# Antibody mutations at a helical site on a phage tail assembly protein

The site on this phage tail assembly protein, from an Anaerolineales bacterium, posed a mixed chemical problem. An antibody Fv had to cover nonpolar helical surfaces while accommodating the acidic and amide side chains among them. All structures and binding outcomes below were computed, not measured.

Target sequence: MHQEYEFQLPCGFYDELGQLHQFGRMRLATALDEMESLTNAQQQGNLNLLPALLLSRVITQLGPFAGVDGYMLQQLYAADVAYLSDLYLRLNSPENLQLQTTCPQCQVSYQVEVISR

Starting design: VH: DVQLQESGPSLVKPSQTLSLTCSVTGDSIFFDVYSWIRKFPGNRLEYMGYVFNSGNTFYNPSLKSRISITRDTSKNQYYLDLNSVTTEDTATYYCANVIEMYWGQGTLVTVSA VL: DIVLTQSPATLSVTPGNSVSLSCRASQSISSNLHWYQQKSHESPRLLIKYASTRESGIPSRFRGRGRGTRFRLSINSVETEDFGMYFCQQNYGTTYTFGGGTKLEIK

Folding the sequences together gives this model.
Amino acid sequence: MHQEYEFQLPCGFYDELGQLHQFGRMRLATALDEMESLTNAQQQGNLNLLPALLLSRVITQLGPFAGVDGYMLQQLYAADVAYLSDLYLRLNSPENLQLQTTCPQCQVSYQVEVISR
Amino acid sequence: DVQLQESGPSLVKPSQTLSLTCSVTGDSIFFDVYSWIRKFPGNRLEYMGYVFNSGNTFYNPSLKSRISITRDTSKNQYYLDLNSVTTEDTATYYCANVIEMYWGQGTLVTVSA
Amino acid sequence: DIVLTQSPATLSVTPGNSVSLSCRASQSISSNLHWYQQKSHESPRLLIKYASTRESGIPSRFRGRGRGTRFRLSINSVETEDFGMYFCQQNYGTTYTFGGGTKLEIK
């Protein structure tokens, strides 16, 4: 079962037609995503790449694109990268998942997202 | 500035579980990866494993059946459990940040009857 | 596992002289070799990361170089505070490993 979560970037980006895009989707990270991203950053000799490598694996949609790479993430405003990083931590933390499952409003919103996927 | 502090018992009996806590204070990076490292008598260092903020872990294969590394992000704490210890597990235990490569001050754990 | 072999095991030096410590990897690790200092009753201190990059606050008398399988740490004009243990560490493989250490002691 594959869970995806919709998000809206604070700033967003413009495409070549001048249209603003702020909408995207993110899935949960797997253990493999995290291990391979860490190994990749280590072998590039720059562990500061780890956030971008992780985000590029888990963002399944960003505006019109069906995924992102590190180059696309480097083009985003710093506020958008910070937003995506915070979202990643919230979604992939057991305490945040626990909060989502017990909130009546979150349960209604979460069930609608699961049904529509 | 980020600081790491190990805590737990300094003496553990053989066959018991060694349990340690690493408390992290100060600002840290977005994607924290924390590790446990031990130094044996005779100055040999061993990397025991590491844990991602998500709770995913990697363990040194030599310890795989005995080790558990966990964390509580709300308390900013990281934990080591090492089962079925023997006198050969006597060492100074450190927690360390994998990404920024800094270490706690370490805690000596002696395993003896 | 990637084995790191440090030599010599012990280095005796008079303060003011220069020394060179060796670390050899059992396979190529690119530049993924880091140097730590550990003095008695202290935690390890990162000196050099990624073979040659000095950590902030480390004196310029510490220099690292190497790539692949052979790495060296040089200390120009050893000072009395430099005596202690020196370890190399690799993070190229999934299982991180350390060298056996070199003890730097007063001659």

Numbering is sequential along each chain. Initially, heavy-chain F30 and F31 lay against a patch including target P51, L54, Y88 and L89, heavy-chain CDR-H2 covered target E34, M35 and L38, and the light chain met target Q42. Each step was compared with the parent sequence, the best design up to that point.

## CDR-H2 and the light-chain edge

Following heavy-chain F52K/S54Y/M101F in step 1, the complex showed severely impaired predicted binding. No reliable pose emerged. Heavy-chain F52 had covered target E34, M35 and L38, a largely nonpolar surface that may suit lysine poorly, although no mutation was isolated.

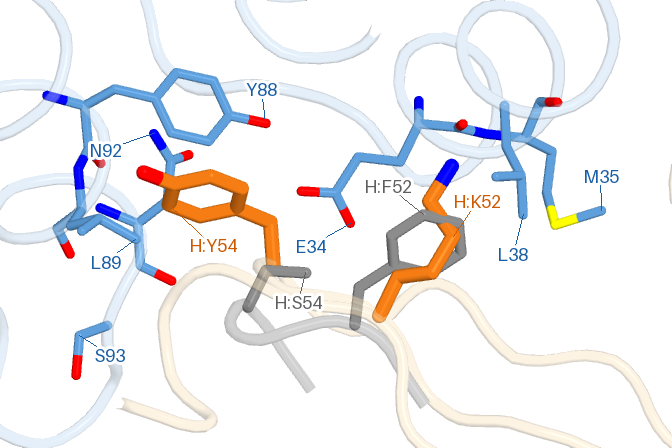
Heavy-chain S54Y and F52K overlaid on the parent pose near target E34, M35, L38 and N92, with old side chains gray, new ones orange and target residues blue. Here and below, any dashes link polar atoms that lie close in one sampled model; the description keeps to bonds found in a majority of the models.

Step 2 introduced heavy-chain S54A, and predicted affinity worsened. The serine had hydrogen-bonded to target E34 and rested against N92. Losing its hydroxyl may have mattered in this setting, but the variant could not be placed with confidence.

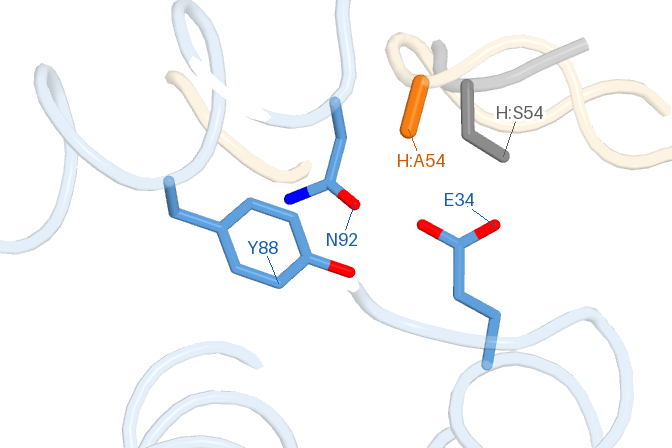
Heavy-chain S54A beside target E34, Y88 and N92.

In step 3, the model suggested that light-chain N91M left affinity higher than before. The asparagine had grazed target Q42 and L47, and the methionine merely grazed Q42. The benefit may have been indirect, since light-chain Y50 gained a hydrogen bond to target Q42. The mutation was carried forward.

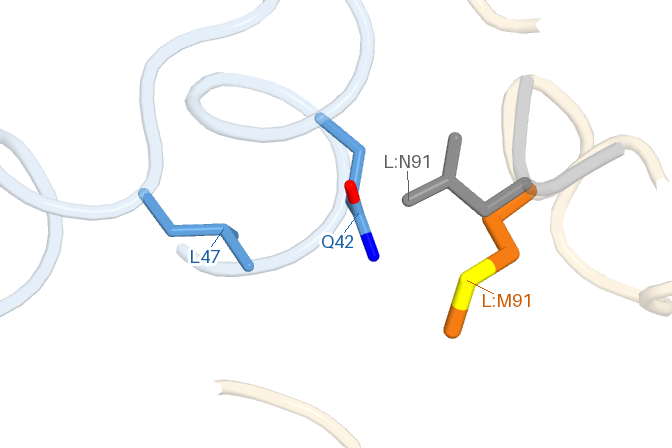
Light-chain N91M beside target Q42 and L47.

Following heavy-chain S54A on this new parent in step 4, predicted binding was greatly impaired. The serine's hydrogen bond to target E34 disappeared, and the alanine only brushed E34, N92 and P94. With the rest of the loop unchanged, nothing appeared to replace the lost interaction.

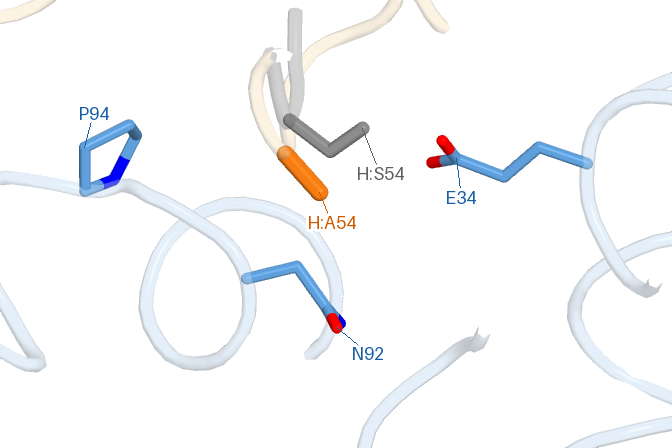
Heavy-chain S54A beside target E34, N92 and P94.

## The hydrophobic patches

Step 5 combined heavy-chain F31L with light-chain Y96W, and predicted affinity improved. The leucine kept the phenylalanine's contacts with target P51, L54 and Y88 and added S85 and L89. The tryptophan settled against target L38, which the tyrosine had only skimmed. Heavy-chain N53 and N56 also gained hydrogen bonds to target S93 and A31, respectively. Either mutation might have improved the nonpolar fit, and both entered the parent sequence.

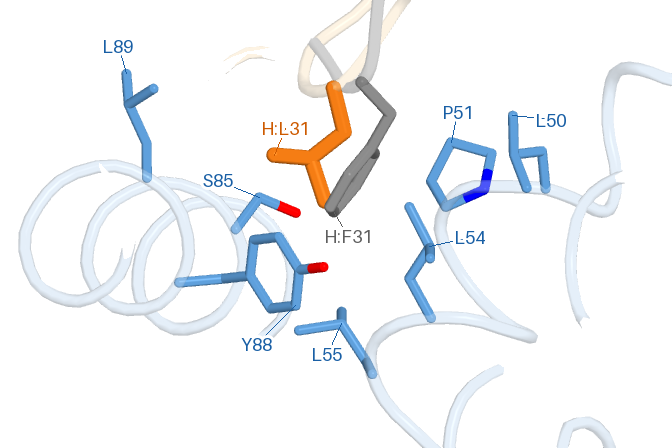
Heavy-chain F31L among target P51, L54, S85, Y88 and L89.

In step 6, the model suggested that heavy-chain N53F/I99L with light-chain I29V lowered affinity. Heavy-chain F53 reached target L54 and Y88, giving up the asparagine's L89 contact and backbone hydrogen bond to S93. Heavy-chain L31 lost target L54, perhaps crowded out by the ring. Heavy-chain L99 kept target L47, L50 and P51 but lost N48, while light-chain position 29 made no persistent contact.

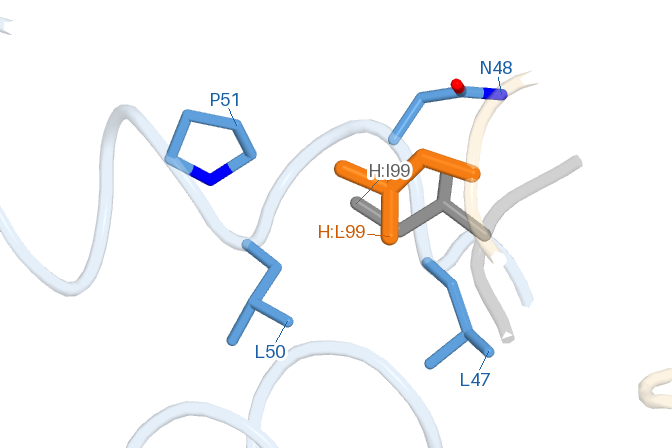
Heavy-chain I99L against target L47, N48, L50 and P51.

Following heavy-chain V98I in step 7, the complex showed impaired predicted binding. The valine had sat against target L47, which the larger isoleucine hardly reached. Hydrogen bonds to target A31, S93 and E95 also vanished, suggesting that the extra carbon shifted the binder instead of filling a gap.

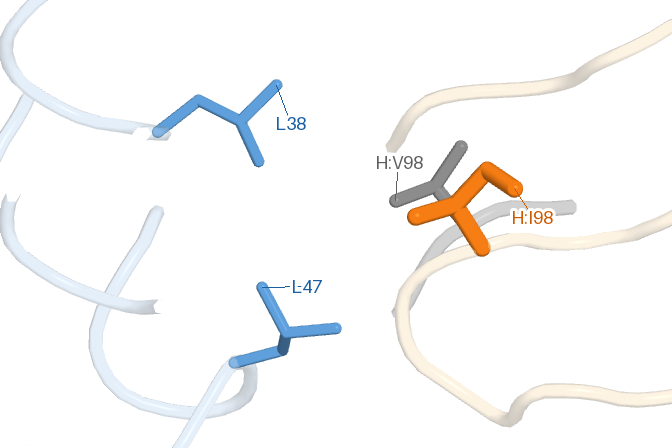
Heavy-chain V98I near target L38 and L47.

## Contacts around target E34, L38 and Q42

Step 8 paired heavy-chain F52N/N56M with light-chain M91D, and predicted affinity worsened sharply. The model found no dependable pose. The mutations removed the ring covering target M35 and L38 and the amide that hydrogen-bonded to A31 and E34, and added a charge near Q42. Any of these could have contributed.

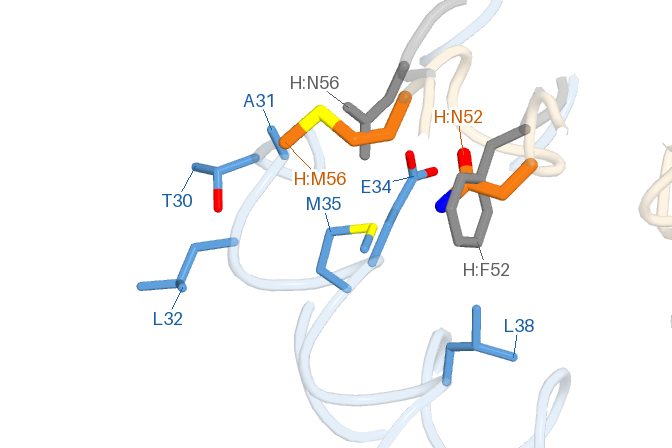
Heavy-chain N56M and F52N overlaid on the parent pose near target A31, E34, M35 and L38.

In step 9, the model suggested that heavy-chain Y50S with light-chain Y50P left affinity lower. The serine lost the tyrosine's contacts with target M35 and L38, probably being too short to reach them. The proline stayed against target G45 but lacked the hydrogen bond to Q42. Light-chain W96 also lost target L38.

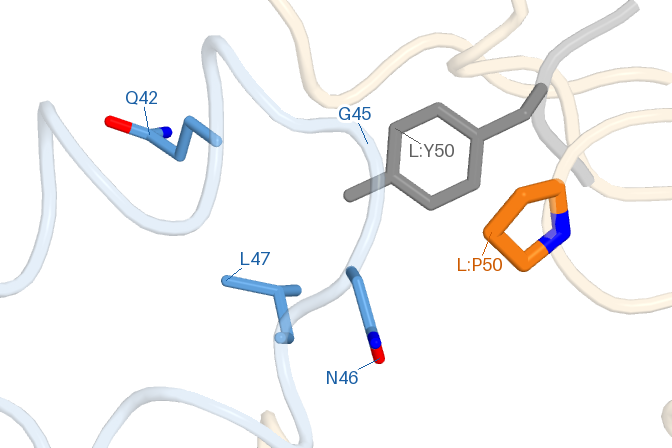
Light-chain Y50P near target Q42, G45, N46 and L47.

## Side-chain shape in CDR-H1 and CDR-H3

Following heavy-chain Y50H/I99V in step 10, predicted binding was strongly impaired. The histidine lost target M35 and only brushed L38. The valine retained target L47 but not N48, L50 or P51. Both smaller residues apparently left nonpolar surface uncovered.

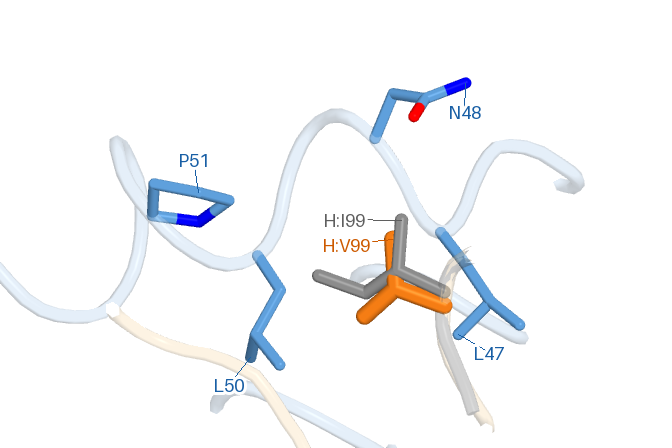
Heavy-chain I99V beside target L47, N48, L50 and P51.

Step 11 introduced heavy-chain L31F/N53M with light-chain W96R, and predicted affinity fell steeply. The phenylalanine traded target L89 for L55, and the methionine kept L89 without the backbone hydrogen bond to S93. The arginine hydrogen-bonded to target Q42 but abandoned L38, possibly a poor exchange. A salt bridge between heavy-chain R71 and target E95 was also lost.

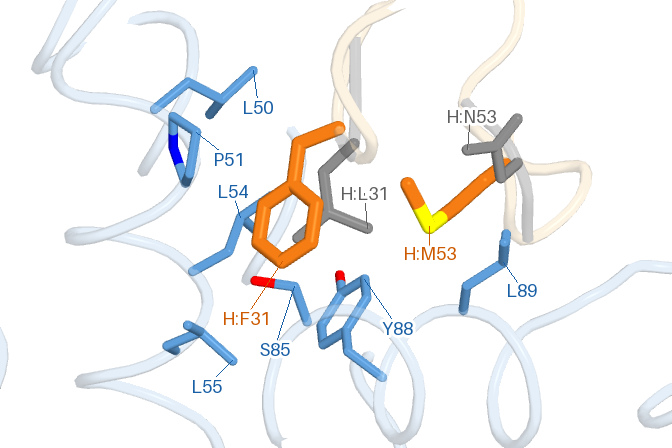
Heavy-chain L31F and N53M near target P51, L54, L55, Y88 and L89.

In step 12, the model suggested that heavy-chain L31I/Y50F with light-chain N32Y left affinity far lower. The isoleucine gained target L55 but lost L54, S85 and L89, so branching near the backbone may have fitted poorly. The phenylalanine preserved the contacts with target M35 and L38. The light-chain tyrosine added packing and backbone hydrogen bonds at target Q42 and Q43, which the asparagine had scarcely engaged, but these did not rescue the combination.

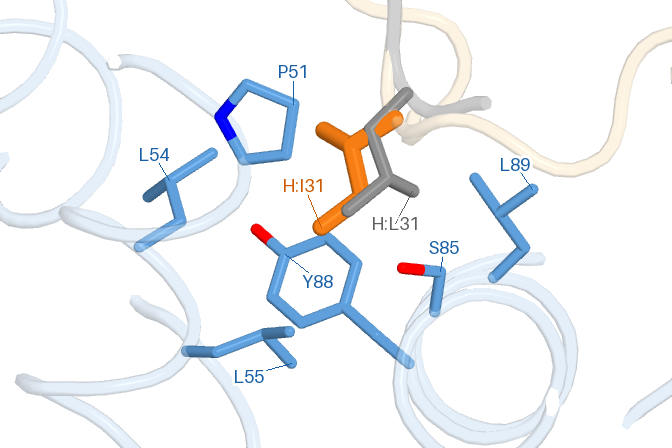
Heavy-chain L31I among target P51, L54, L55, S85, Y88 and L89.

Following heavy-chain L31F/I99W with light-chain N32P in step 13, predicted binding was severely impaired. No trustworthy pose was available to explain it. Tryptophan may have been too bulky for the isoleucine's place against target L47, N48, L50 and P51, though the other mutations could also have been responsible.

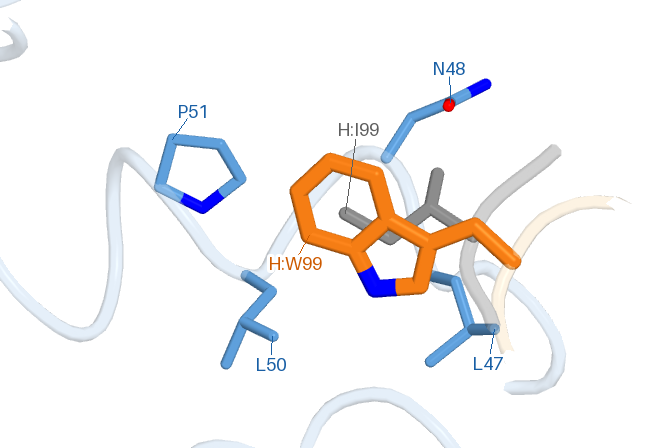
Heavy-chain I99W beside target L47, N48, L50 and P51.

Step 14 introduced heavy-chain F30I/I99F, and predicted affinity worsened greatly. Heavy-chain I30 lost the ring's contact with target S85 and only grazed L89. Heavy-chain F99 kept target L47 and L50 but lost N48 and P51, while heavy-chain L31 lost L54 and S85. Shape apparently mattered as well as hydrophobicity.

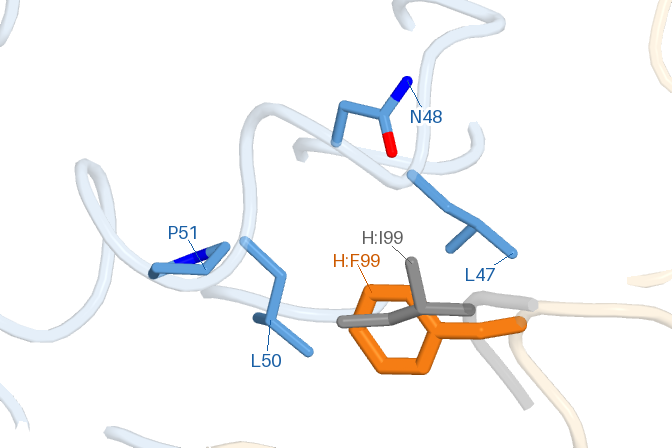
Heavy-chain I99F against target L47, N48, L50 and P51.

## The CDR-H2 turn

In step 15, the model suggested that heavy-chain N53A/S54A/T57A left affinity higher than before. Heavy-chain A53 exchanged the asparagine's contacts with target L89 and S93 for Y88. Heavy-chain A54 lay against target E34, Y88 and N92 and hydrogen-bonded to E34 through its backbone. Heavy-chain position 57 remained without lasting contact.

Because S54A alone had twice lowered predicted binding, the accompanying mutations probably mattered, perhaps by letting the turn sit close enough for its backbone to replace the serine hydroxyl. All three were kept.

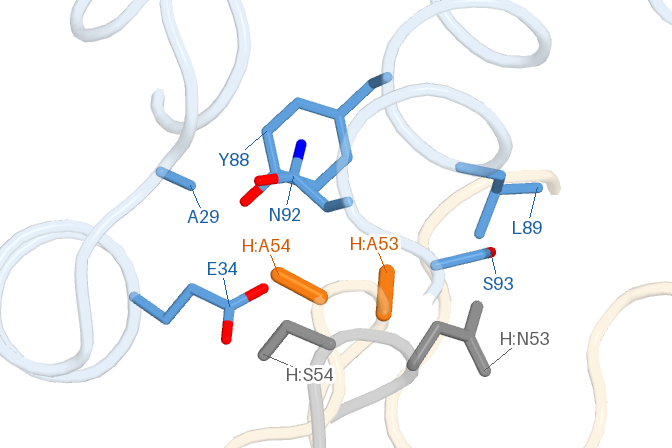
Heavy-chain S54A and N53A near target E34, Y88, L89, N92 and S93.

## The resulting design

The best design overall carried heavy-chain F31L/N53A/S54A/T57A and light-chain N91M/Y96W. Its interface was modelled with confidence, and it was predicted to bind far better than the starting design.

Final design: VH: DVQLQESGPSLVKPSQTLSLTCSVTGDSIFLDVYSWIRKFPGNRLEYMGYVFAAGNAFYNPSLKSRISITRDTSKNQYYLDLNSVTTEDTATYYCANVIEMYWGQGTLVTVSA VL: DIVLTQSPATLSVTPGNSVSLSCRASQSISSNLHWYQQKSHESPRLLIKYASTRESGIPSRFRGRGRGTRFRLSINSVETEDFGMYFCQQMYGTTWTFGGGTKLEIK

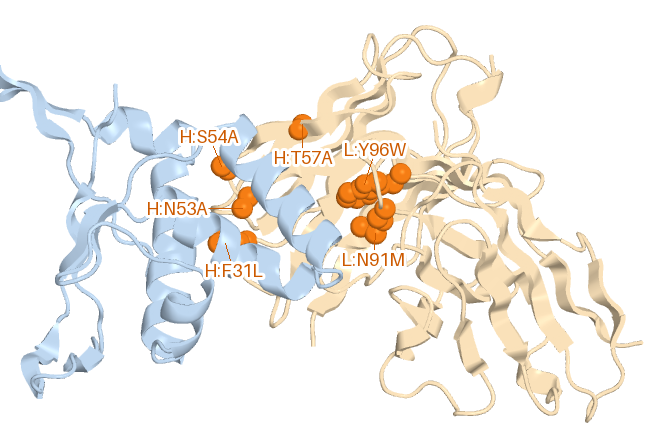
The whole final complex, with the target pale blue, the binder pale orange and side chains that differ from the start as orange spheres.

## What the predictions favored

The predictions favored closely fitted nonpolar side chains. Heavy-chain F30 and L31 covered the patch around target L54, S85, Y88 and L89, and heavy-chain I99 spanned target L47 to P51. Valine was preferred to isoleucine at heavy-chain position 98. Aromatic heavy-chain Y50, F52 and F58 and light-chain W96 covered target M35 and L38.

Target E34 was matched by hydrogen bonds from heavy-chain N56 and position 54, where alanine was favored only alongside heavy-chain A53 and A57. Near target Q42, methionine was preferred to asparagine at light-chain position 91.

Changes to avoid included resizing or reshaping heavy-chain I99, replacing the aromatic residues over target M35 and L38 with small, polar or charged ones, and making heavy-chain S54A alone. Most were tested only in combination, so their individual predicted costs remained uncertain.